# A nanobody interface with thioredoxin

The target is thioredoxin from Gammaproteobacteria.

Target sequence: MSSMTVRVELFHAPNCPRCERARILMRELAAGFGDRLDYRERDVVAALEDAARLGILATPTIVIDGRLAFTGLPAKDSLQTALQTAVEAEDRAEP

Starting nanobody, numbered sequentially along the chain: DVQLQASGGGSVQAGGSLRLSCVASQNIFRLAGMGWYRQVPGSQRERVALIVFELKDYAGSVEGRFTISRDNAKNSIYLQMNNLKPEDSAVYYCRAYARGSYWGQGTQVTVSS

A model of the two together, with the target as the first chain:
């Protein structure tokens, strides 16, 4: 198996303009990371038990490797940096 | 822990209305969501209405007749039930979604034909 894949989840809601903008942004950025990101979009109502367990209190919320990274719509540069840092951390965690 | 106390159940004739209340022991804006479930004997609890942040979601069987609402100042959610039908008879439970899942005591709703 090659290097570990960073898991990124975007929790979103229907009829949520900020969520739609976050989805567009994440799809754009995830394309630049290729197979190094496992990006998934999750409906907060359908995944409410998981959202509650993670402590999610608003949408959009971006979860990176099981930890809350952003609540609300992040700036592109901030999100890019967080994703790059997570990918680099996975490289350092290789046995 | 979240403690929940539900009230407002009772008996009503078909076509009538009832309003359920559920008071939480802590600030409900700290919860991912809250909702109402109902159960008839011999069946699983079914989700009736859910409030998540600003979103409201309803079971198809109650859409247009039931309204969930929230009052953060009173740490309460409500279920306004209009045009009640005999099939709405059940024990109604409120639920809070936090790091754990918490349930209130049931309140009986009985709708006579």
């Amino acid at each position: 198996m090659s290097s570990m894949t960073v898991r990124v989840e975007l929790f979103h809601a229907p009829n949520c303009p900020r969520c739609e903008r976050a989805r567009i942004l994440m799809r754009e950025l995830a394309a630049g990371f290729g197979d190094r990101l496992d990006y998934r979009e999750r409906d907060v109502v359908a995944a409410l038990e998981d959202a509650a367990r993670l402590g999610i209190l608003a949408t959009p919320t971006i979860v990176i490797d099981g930890r809350l990274a952003f609540t609300g719509l992040p700036a592109k540069d901030s999100l890019q940096t967080a994703l790059q840092t997570a990918v680099e951390a996975e490289d350092r965690a290789e046995p | 822990d979240v403690q929940l106390q539900a009230s407002g159940g009772g008996s009503v004739q078909a076509g009538g209305s009832l309003r359920l209340s559920c008071v939480a022991s802590q600030n409900i804006f700290r919860l991912a969501g809250m909702g109402w479930y109902r159960q008839v004997p011999g069946s699983q609890r079914e989700r009736v209405a859910l409030i998540v942040f600003e979103l409201k979601d309803y079971a198809g069987s109650v859409e247009g007749r039931f309204t969930i609402s929230r009052d953060n100042a009173k740490n309460s959610i409500y279920l306004q039930m209009n045009n009640l039908k005999p099939e709405d008879s059940a024990v109604y439970y409120c639920r809070a979604y936090a790091r754990g899942s918490y349930w209130g005591q049931g309140t009986q709703v009985t709708v006579s034909s």

All structures and effects described here come from computational prediction, and none has been measured.

## The three CDRs at the target's helix and loops

The first mutant is A32P in CDR1, where the binder's Ala32 rests against target Ala52. Predicted binding is essentially unchanged, so the starting design remains the running best. Proline keeps that contact and also reaches target Leu57. There seems to be room for a compact ring here, but little to gain from it.

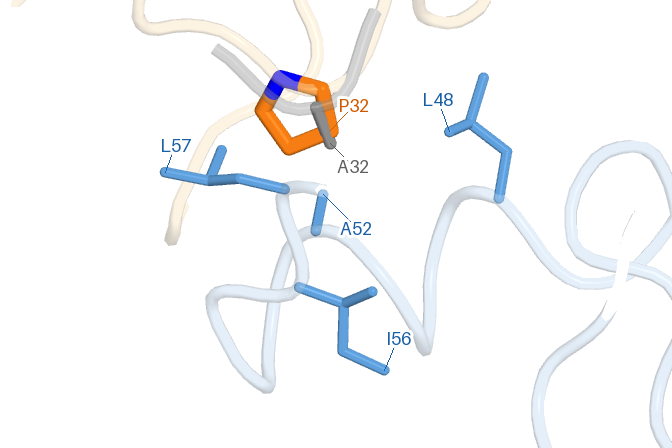
A32P near target Leu48, Ala52, Ile56 and Leu57, with the old side chain gray, the new one orange and target residues blue. Dashes in these pictures mark polar contacts in a single prediction; the text follows the consensus of the predictions, so the two can differ.

In L55I/R95Y/R99L, binder Arg95 starts in a salt bridge with target Glu49, while Leu55 and Arg99 only graze the target. This mutant ranks far worse, and no reliable complex is predicted. Tyrosine cannot replace arginine's positive charge, so losing the salt bridge is a plausible cause, although three simultaneous substitutions leave the blame uncertain.

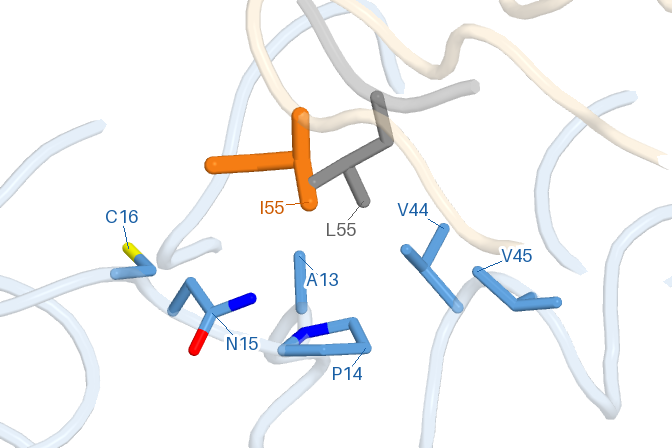
L55I beside target Ala13, Pro14, Val44 and Val45.

Next comes L50Y/F53Y/A98G. Binder Leu50 lies against target Leu48, Phe53 sits among target Val44, Ile56, Leu57 and Ala58, and Ala98 makes only faint contact. Predicted binding is greatly reduced, and the binder's placement becomes uncertain. Both tyrosines bring hydroxyl groups toward nonpolar surface, where they may lack hydrogen-bond partners.

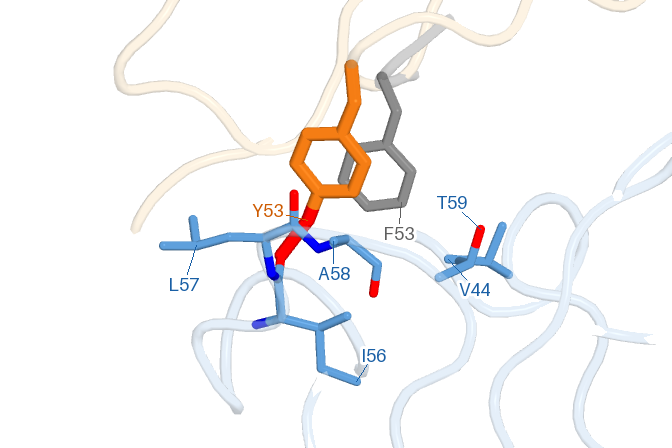
F53Y among target Val44, Ile56, Leu57, Ala58 and Thr59.

R30Y/G33L/R99I alters three binder residues with little direct contact: Arg30 brushes target Leu57, Gly33 has no consistent partner, and Arg99 skims target residues 52 to 55. The combination is expected to hurt, and it yields no dependable binding geometry. The old contacts hardly explain this, though leucine may need space that glycine leaves free.

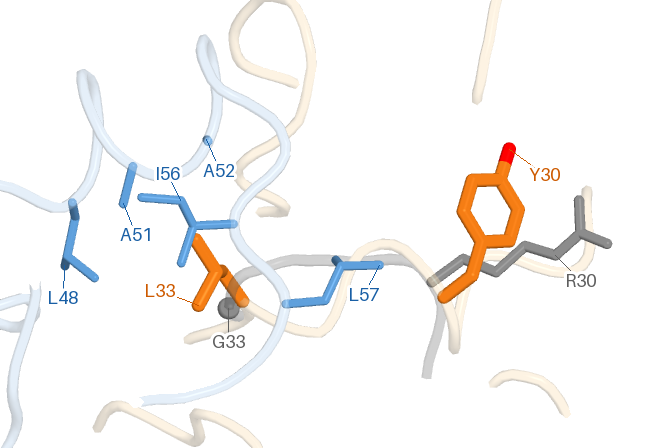
G33L and R30Y near target Leu48, Ala52, Ile56 and Leu57.

L31N/F53V/L55H replaces binder Phe53, in its nonpolar patch, along with Leu31 and Leu55, which lightly touch target Leu57 and the area around target Pro14, respectively. It ranks far below the running best, with no settled position on the target. Valine is probably too short to span the patch, and the other two substitutions remove further hydrophobic surface.

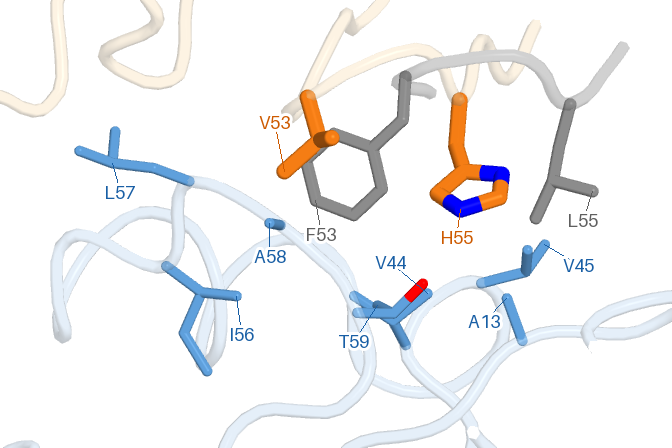
F53V and L55H with target Ala13, Val44, Val45, Ile56 and Leu57.

With F29A/L50G/R95G, the substitutions fall on binder Leu50, next to target Leu48, on Arg95, paired with target Glu49, and on Phe29, which has no regular target contact. A large loss of binding is predicted, and the complex is poorly defined. Glycine has no side chain to supply either packing or charge. Removing Phe29 could also loosen CDR1 from within.

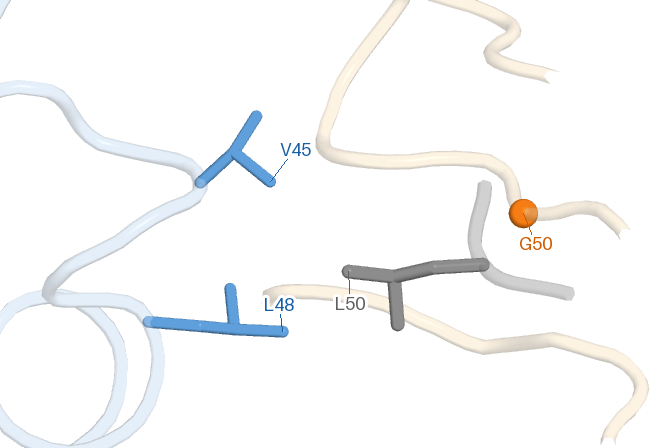
L50G opposite target Val45 and Leu48.

L31S/A32G/Y97S changes binder Leu31, at the fringe by target Leu57, Ala32, against target Ala52, and Tyr97, which covers target Leu48 and Glu49. The mutant ranks much worse and cannot be placed with confidence. All three side chains shrink, which likely leaves too little surface to meet the target's helix.

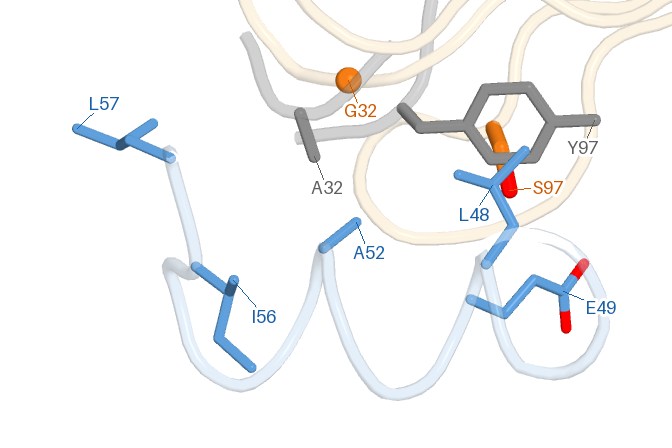
Y97S and A32G facing target Leu48, Glu49, Ala52 and Leu57.

In V52S/L55A/R99W, binder Val52 is the residue with a firm contact, on target Leu48, while Leu55 and Arg99 are peripheral. Predicted binding is reduced, and no clear arrangement of the two proteins emerges. Serine is a poor chemical match for a leucine, but the shortened side chain at 55 or the bulky one at 99 could matter as well.

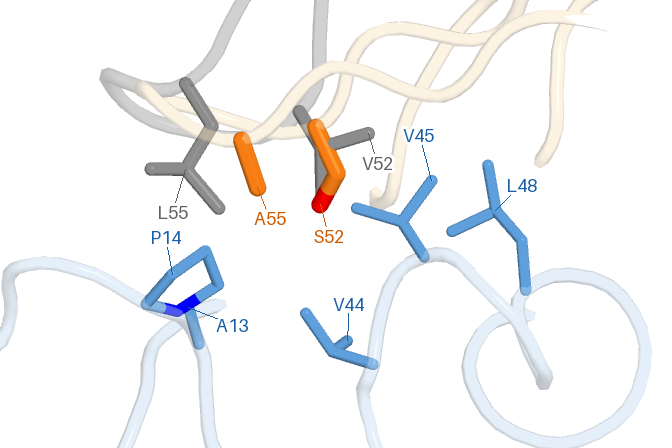
L55A and V52S near target Pro14, Val44, Val45 and Leu48.

L50W/F53Y/L55R lies wholly in CDR2, where Leu50 meets target Leu48, Phe53 meets the loop around target Leu57, and Leu55 grazes target Val44 and Val45. It is expected to hurt badly, and its predicted placement is unreliable. Added bulk and polarity may both be unwelcome on this hydrophobic surface. F53Y has now appeared in two heavy losses, though never alone.

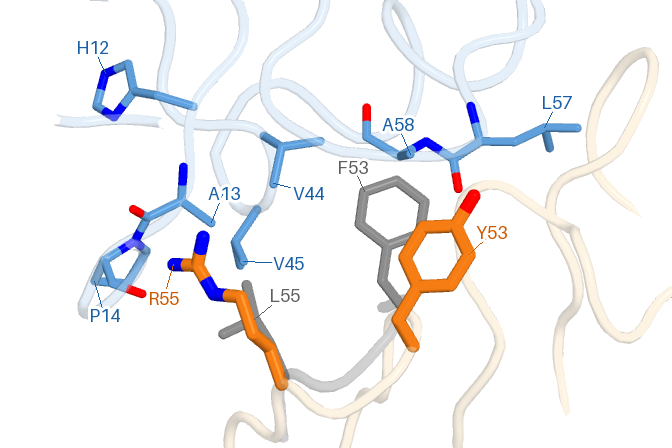
F53Y and L55R, overlaid on the earlier design's pose, with target His12, Pro14, Val44, Val45 and Leu57.

D57E/Y97S/R99Y involves binder Asp57, against target Val45, Tyr97, over target Leu48 and Glu49, and the lightly engaged Arg99. The result ranks far worse, without a trustworthy complex. D57E preserves the charge, so suspicion falls more on CDR3, where serine again takes away the ring covering the target's helix.

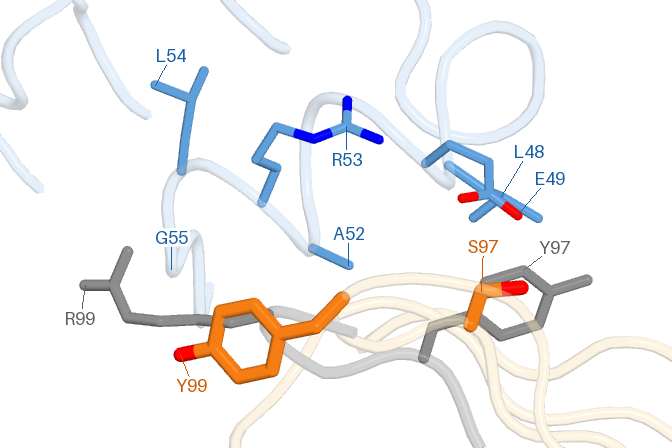
Y97S and R99Y along target Leu48, Glu49, Ala52 and Arg53.

L50S/V52I/F53L changes both CDR2 residues that touch target Leu48, plus Phe53 beside target Val44 and Ile56. Predicted binding drops sharply, and the binder finds no definite position. Two of these substitutions keep hydrophobic character, so either shape matters closely here or the polar serine at 50 does the damage.

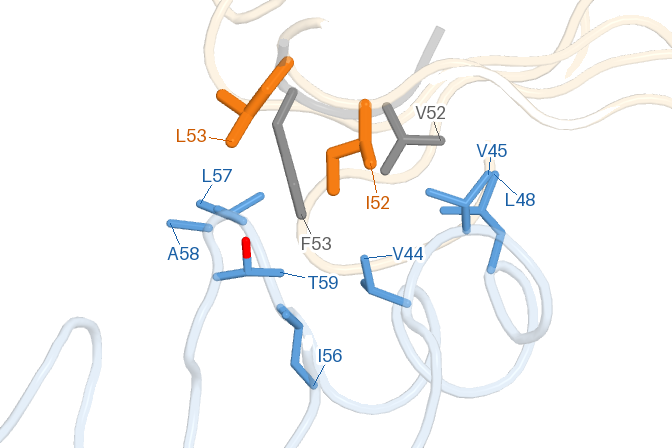
F53L and V52I among target Val44, Leu48, Ile56 and Leu57.

## CDR1 and CDR2 around target Val45 and Leu57

A32S/L55Y/D57W starts from binder Ala32 on target Ala52, Leu55 loosely near target Ala13, Pro14, Val44 and Val45, and Asp57 on target Val45. This mutant ranks better and becomes the running best, carrying all three substitutions forward.

Ser32 keeps the Ala52 contact and adds a hydrogen bond to the backbone of target Ile56. Tyr55 lies against target Ala13 and Thr59 and hydrogen-bonds to the latter. Trp57 offers target Val45 a broad aromatic face in place of a carboxylate. Each change is chemically sensible, but their contributions cannot be separated.

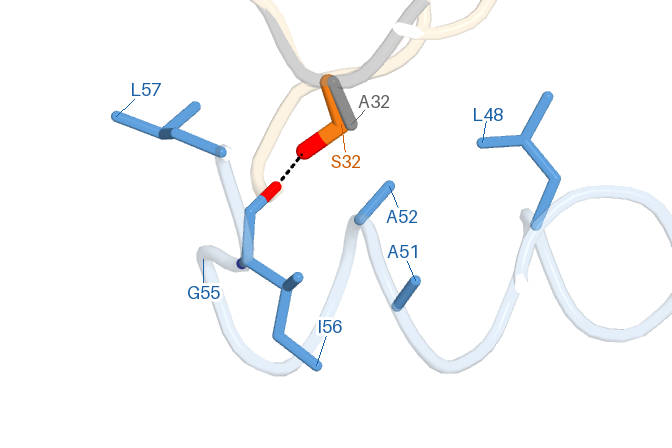
A32S beside target Ala52, Gly55, Ile56 and Leu57.

L31F is a single substitution at a binder leucine that just brushes target Leu57. Predicted binding is improved, and Phe31 joins the running best. The ring itself touches Leu57 no more firmly. The gains appear in CDR3, where Arg99 forms a backbone-to-backbone hydrogen bond with target Ala52 and settles against target Gly55. The effect may be indirect, through loop shape or the way the binder sits.

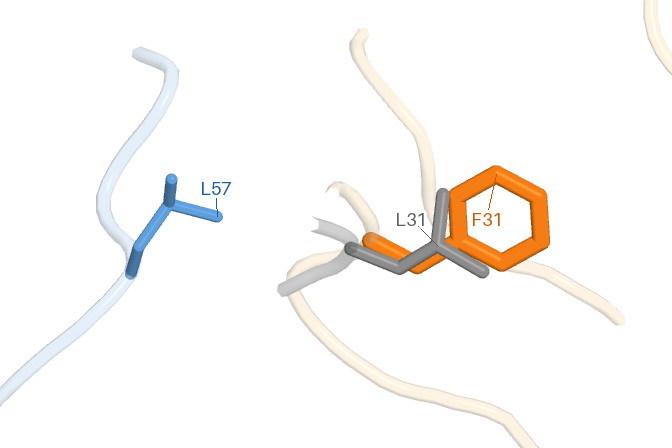
L31F next to target Leu57.

## CDR3 and the edge of CDR1

Y97L replaces the binder tyrosine lying over target Leu48 and Glu49. The mutant ranks about level with the running best and is not kept. Leucine holds both contacts and adds target Ala52, while the binder's framework Arg47 gains a salt bridge to target Glu49. Nonpolar packing seems sufficient here, without a ring or hydroxyl.

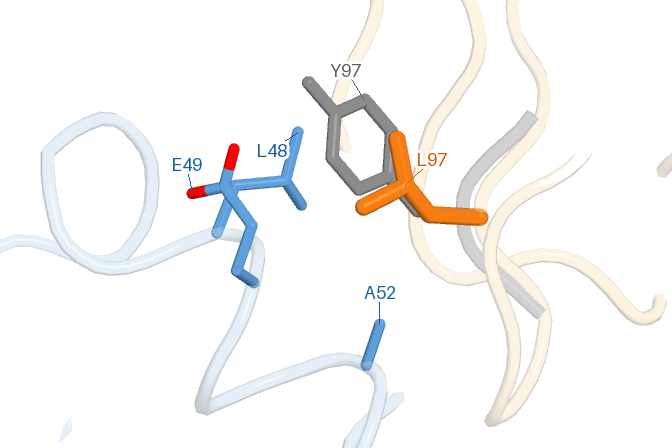
Y97L against target Leu48, Glu49 and Ala52.

R30S shortens a binder arginine that has only a glancing contact with target Leu57. It is expected neither to help nor to hurt, so Arg30 stays. Serine is equally marginal, suggesting that this side chain matters little. The bridge from binder Arg47 to target Glu49 appears here too, again without a better ranking.

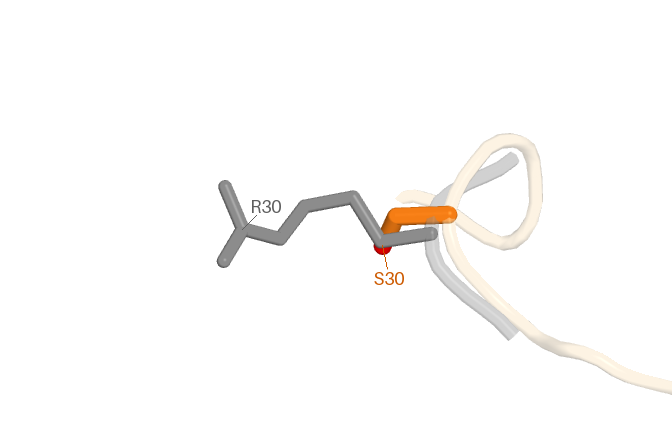
R30S, with no target residue close enough to be drawn.

R30W/Y97K/R99W changes the peripheral Arg30, Tyr97 on the target's helix, and Arg99, which by now hydrogen-bonds to the backbones of target Ala52 and Arg53 and rests on Gly55. It ranks far worse, and the complex is no longer well determined. Lysine might seem a match for target Glu49, but it may cover Leu48 poorly, and tryptophan cannot reproduce arginine's hydrogen bonding.

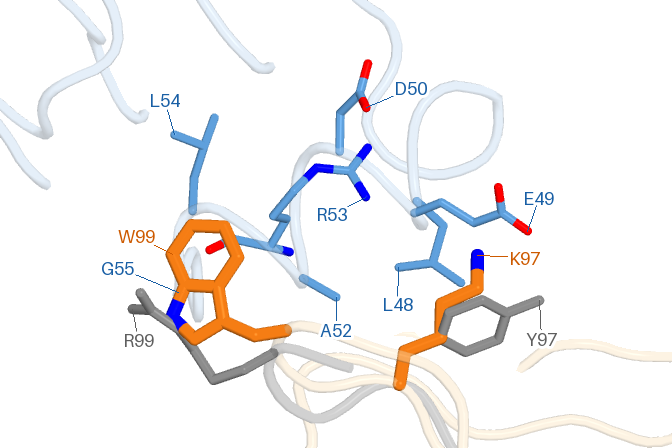
R99W and Y97K, overlaid on the earlier design's pose, with target Leu48, Glu49, Ala52, Arg53 and Gly55.

R99A changes that same binder arginine alone, with its contacts at target Ala52, Arg53 and Gly55. Predicted binding is reduced, and Arg99 is retained. Alanine makes only slight contact with Ala52 and Arg53, and even the backbone-to-backbone bond disappears. The long side chain probably anchors CDR3 at the helix end, where exposed carbonyls suit a positively charged hydrogen-bond donor.

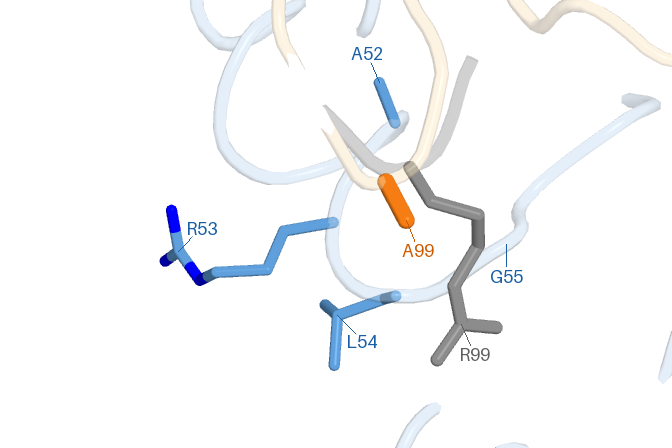
R99A near target Ala52, Arg53, Leu54 and Gly55.

## The hydrophobic patch and its rim

In F53M/K56I/Y97L, binder Phe53 contacts target Val44 and residues 56 to 59, Lys56 has no stable target partner, and Tyr97 covers target Leu48 and Glu49. The combination is expected to help, and all three substitutions enter the running best.

Met53 keeps the patch apart from Thr59, Ile56 of the binder stays off the target, and Leu97 adds target Ala52. Binder Arg47 bridges to target Glu49, while Tyr55 trades target Ala13 and its Thr59 hydrogen bond for packing on Pro14 and Val45. Flexible methionine may let CDR2 settle differently. Since Y97L alone was neutral, the gain probably involves one or both CDR2 substitutions.

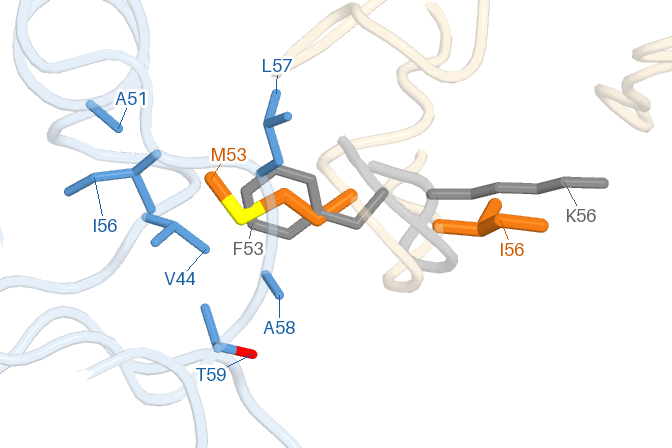
F53M and K56I with target Val44, Ile56, Leu57, Ala58 and Thr59.

F31H/Y55T/R99Y replaces binder Phe31 near target Leu57, Tyr55 on target Pro14 and Val45, and Arg99 at the helix end. Predicted binding is much reduced, with no convincing placement, and the running best stands. Losing Arg99 already hurts alone, and threonine probably cannot cover the surface that tyrosine does.

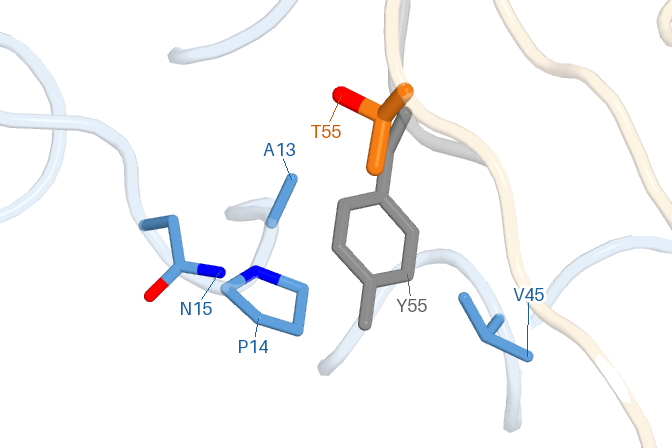
Y55T, overlaid on the earlier design's pose, with target Ala13, Pro14, Asn15 and Val45.

## What the target wants from a binder

The best design overall carries L31F/A32S/F53M/L55Y/K56I/D57W/Y97L. It ranks far better than the start, and its interface is predicted with confidence.

Final sequence: DVQLQASGGGSVQAGGSLRLSCVASQNIFRFSGMGWYRQVPGSQRERVALIVMEYIWYAGSVEGRFTISRDNAKNSIYLQMNNLKPEDSAVYYCRALARGSYWGQGTQVTVSS

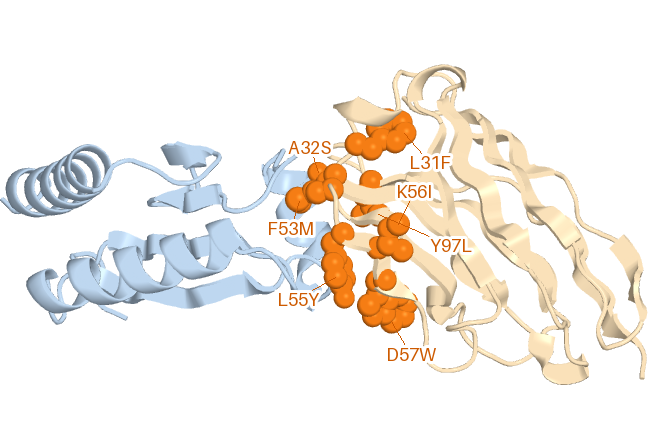
The final complex, with the target pale blue, the binder pale orange and side chains that differ from the start as orange spheres.

The predictions favor nonpolar cover for the target's hydrophobic surface. Binder Val52 meets target Val44, Val45 and Leu48, and Met53 spans target Val44, Ile56, Leu57 and Ala58. The aromatic Tyr55 and Trp57 lie on target Val45, with Tyr55 also reaching Pro14. At binder position 97, leucine or tyrosine serves against target Leu48. Phenylalanine is preferred to leucine at position 31, apparently indirectly.

Around this packing, the predictions favor a few well-placed polar groups. Binder Arg95 and Arg47 pair with target Glu49, the small Ser32 hydrogen-bonds to the backbone of target Ile56, and Arg99 holds the helix end. Binder position 30 tolerates serine as well as arginine.

The clearest thing to avoid is trimming Arg99, which lowers predicted binding on its own. Mutants that replace Arg95 or Leu50, put small or polar residues at 52 or 97, or put tyrosine, valine or leucine at 53 also rank worse. Those substitutions occur only in combinations, so each remains a suspect whose individual cost is unknown.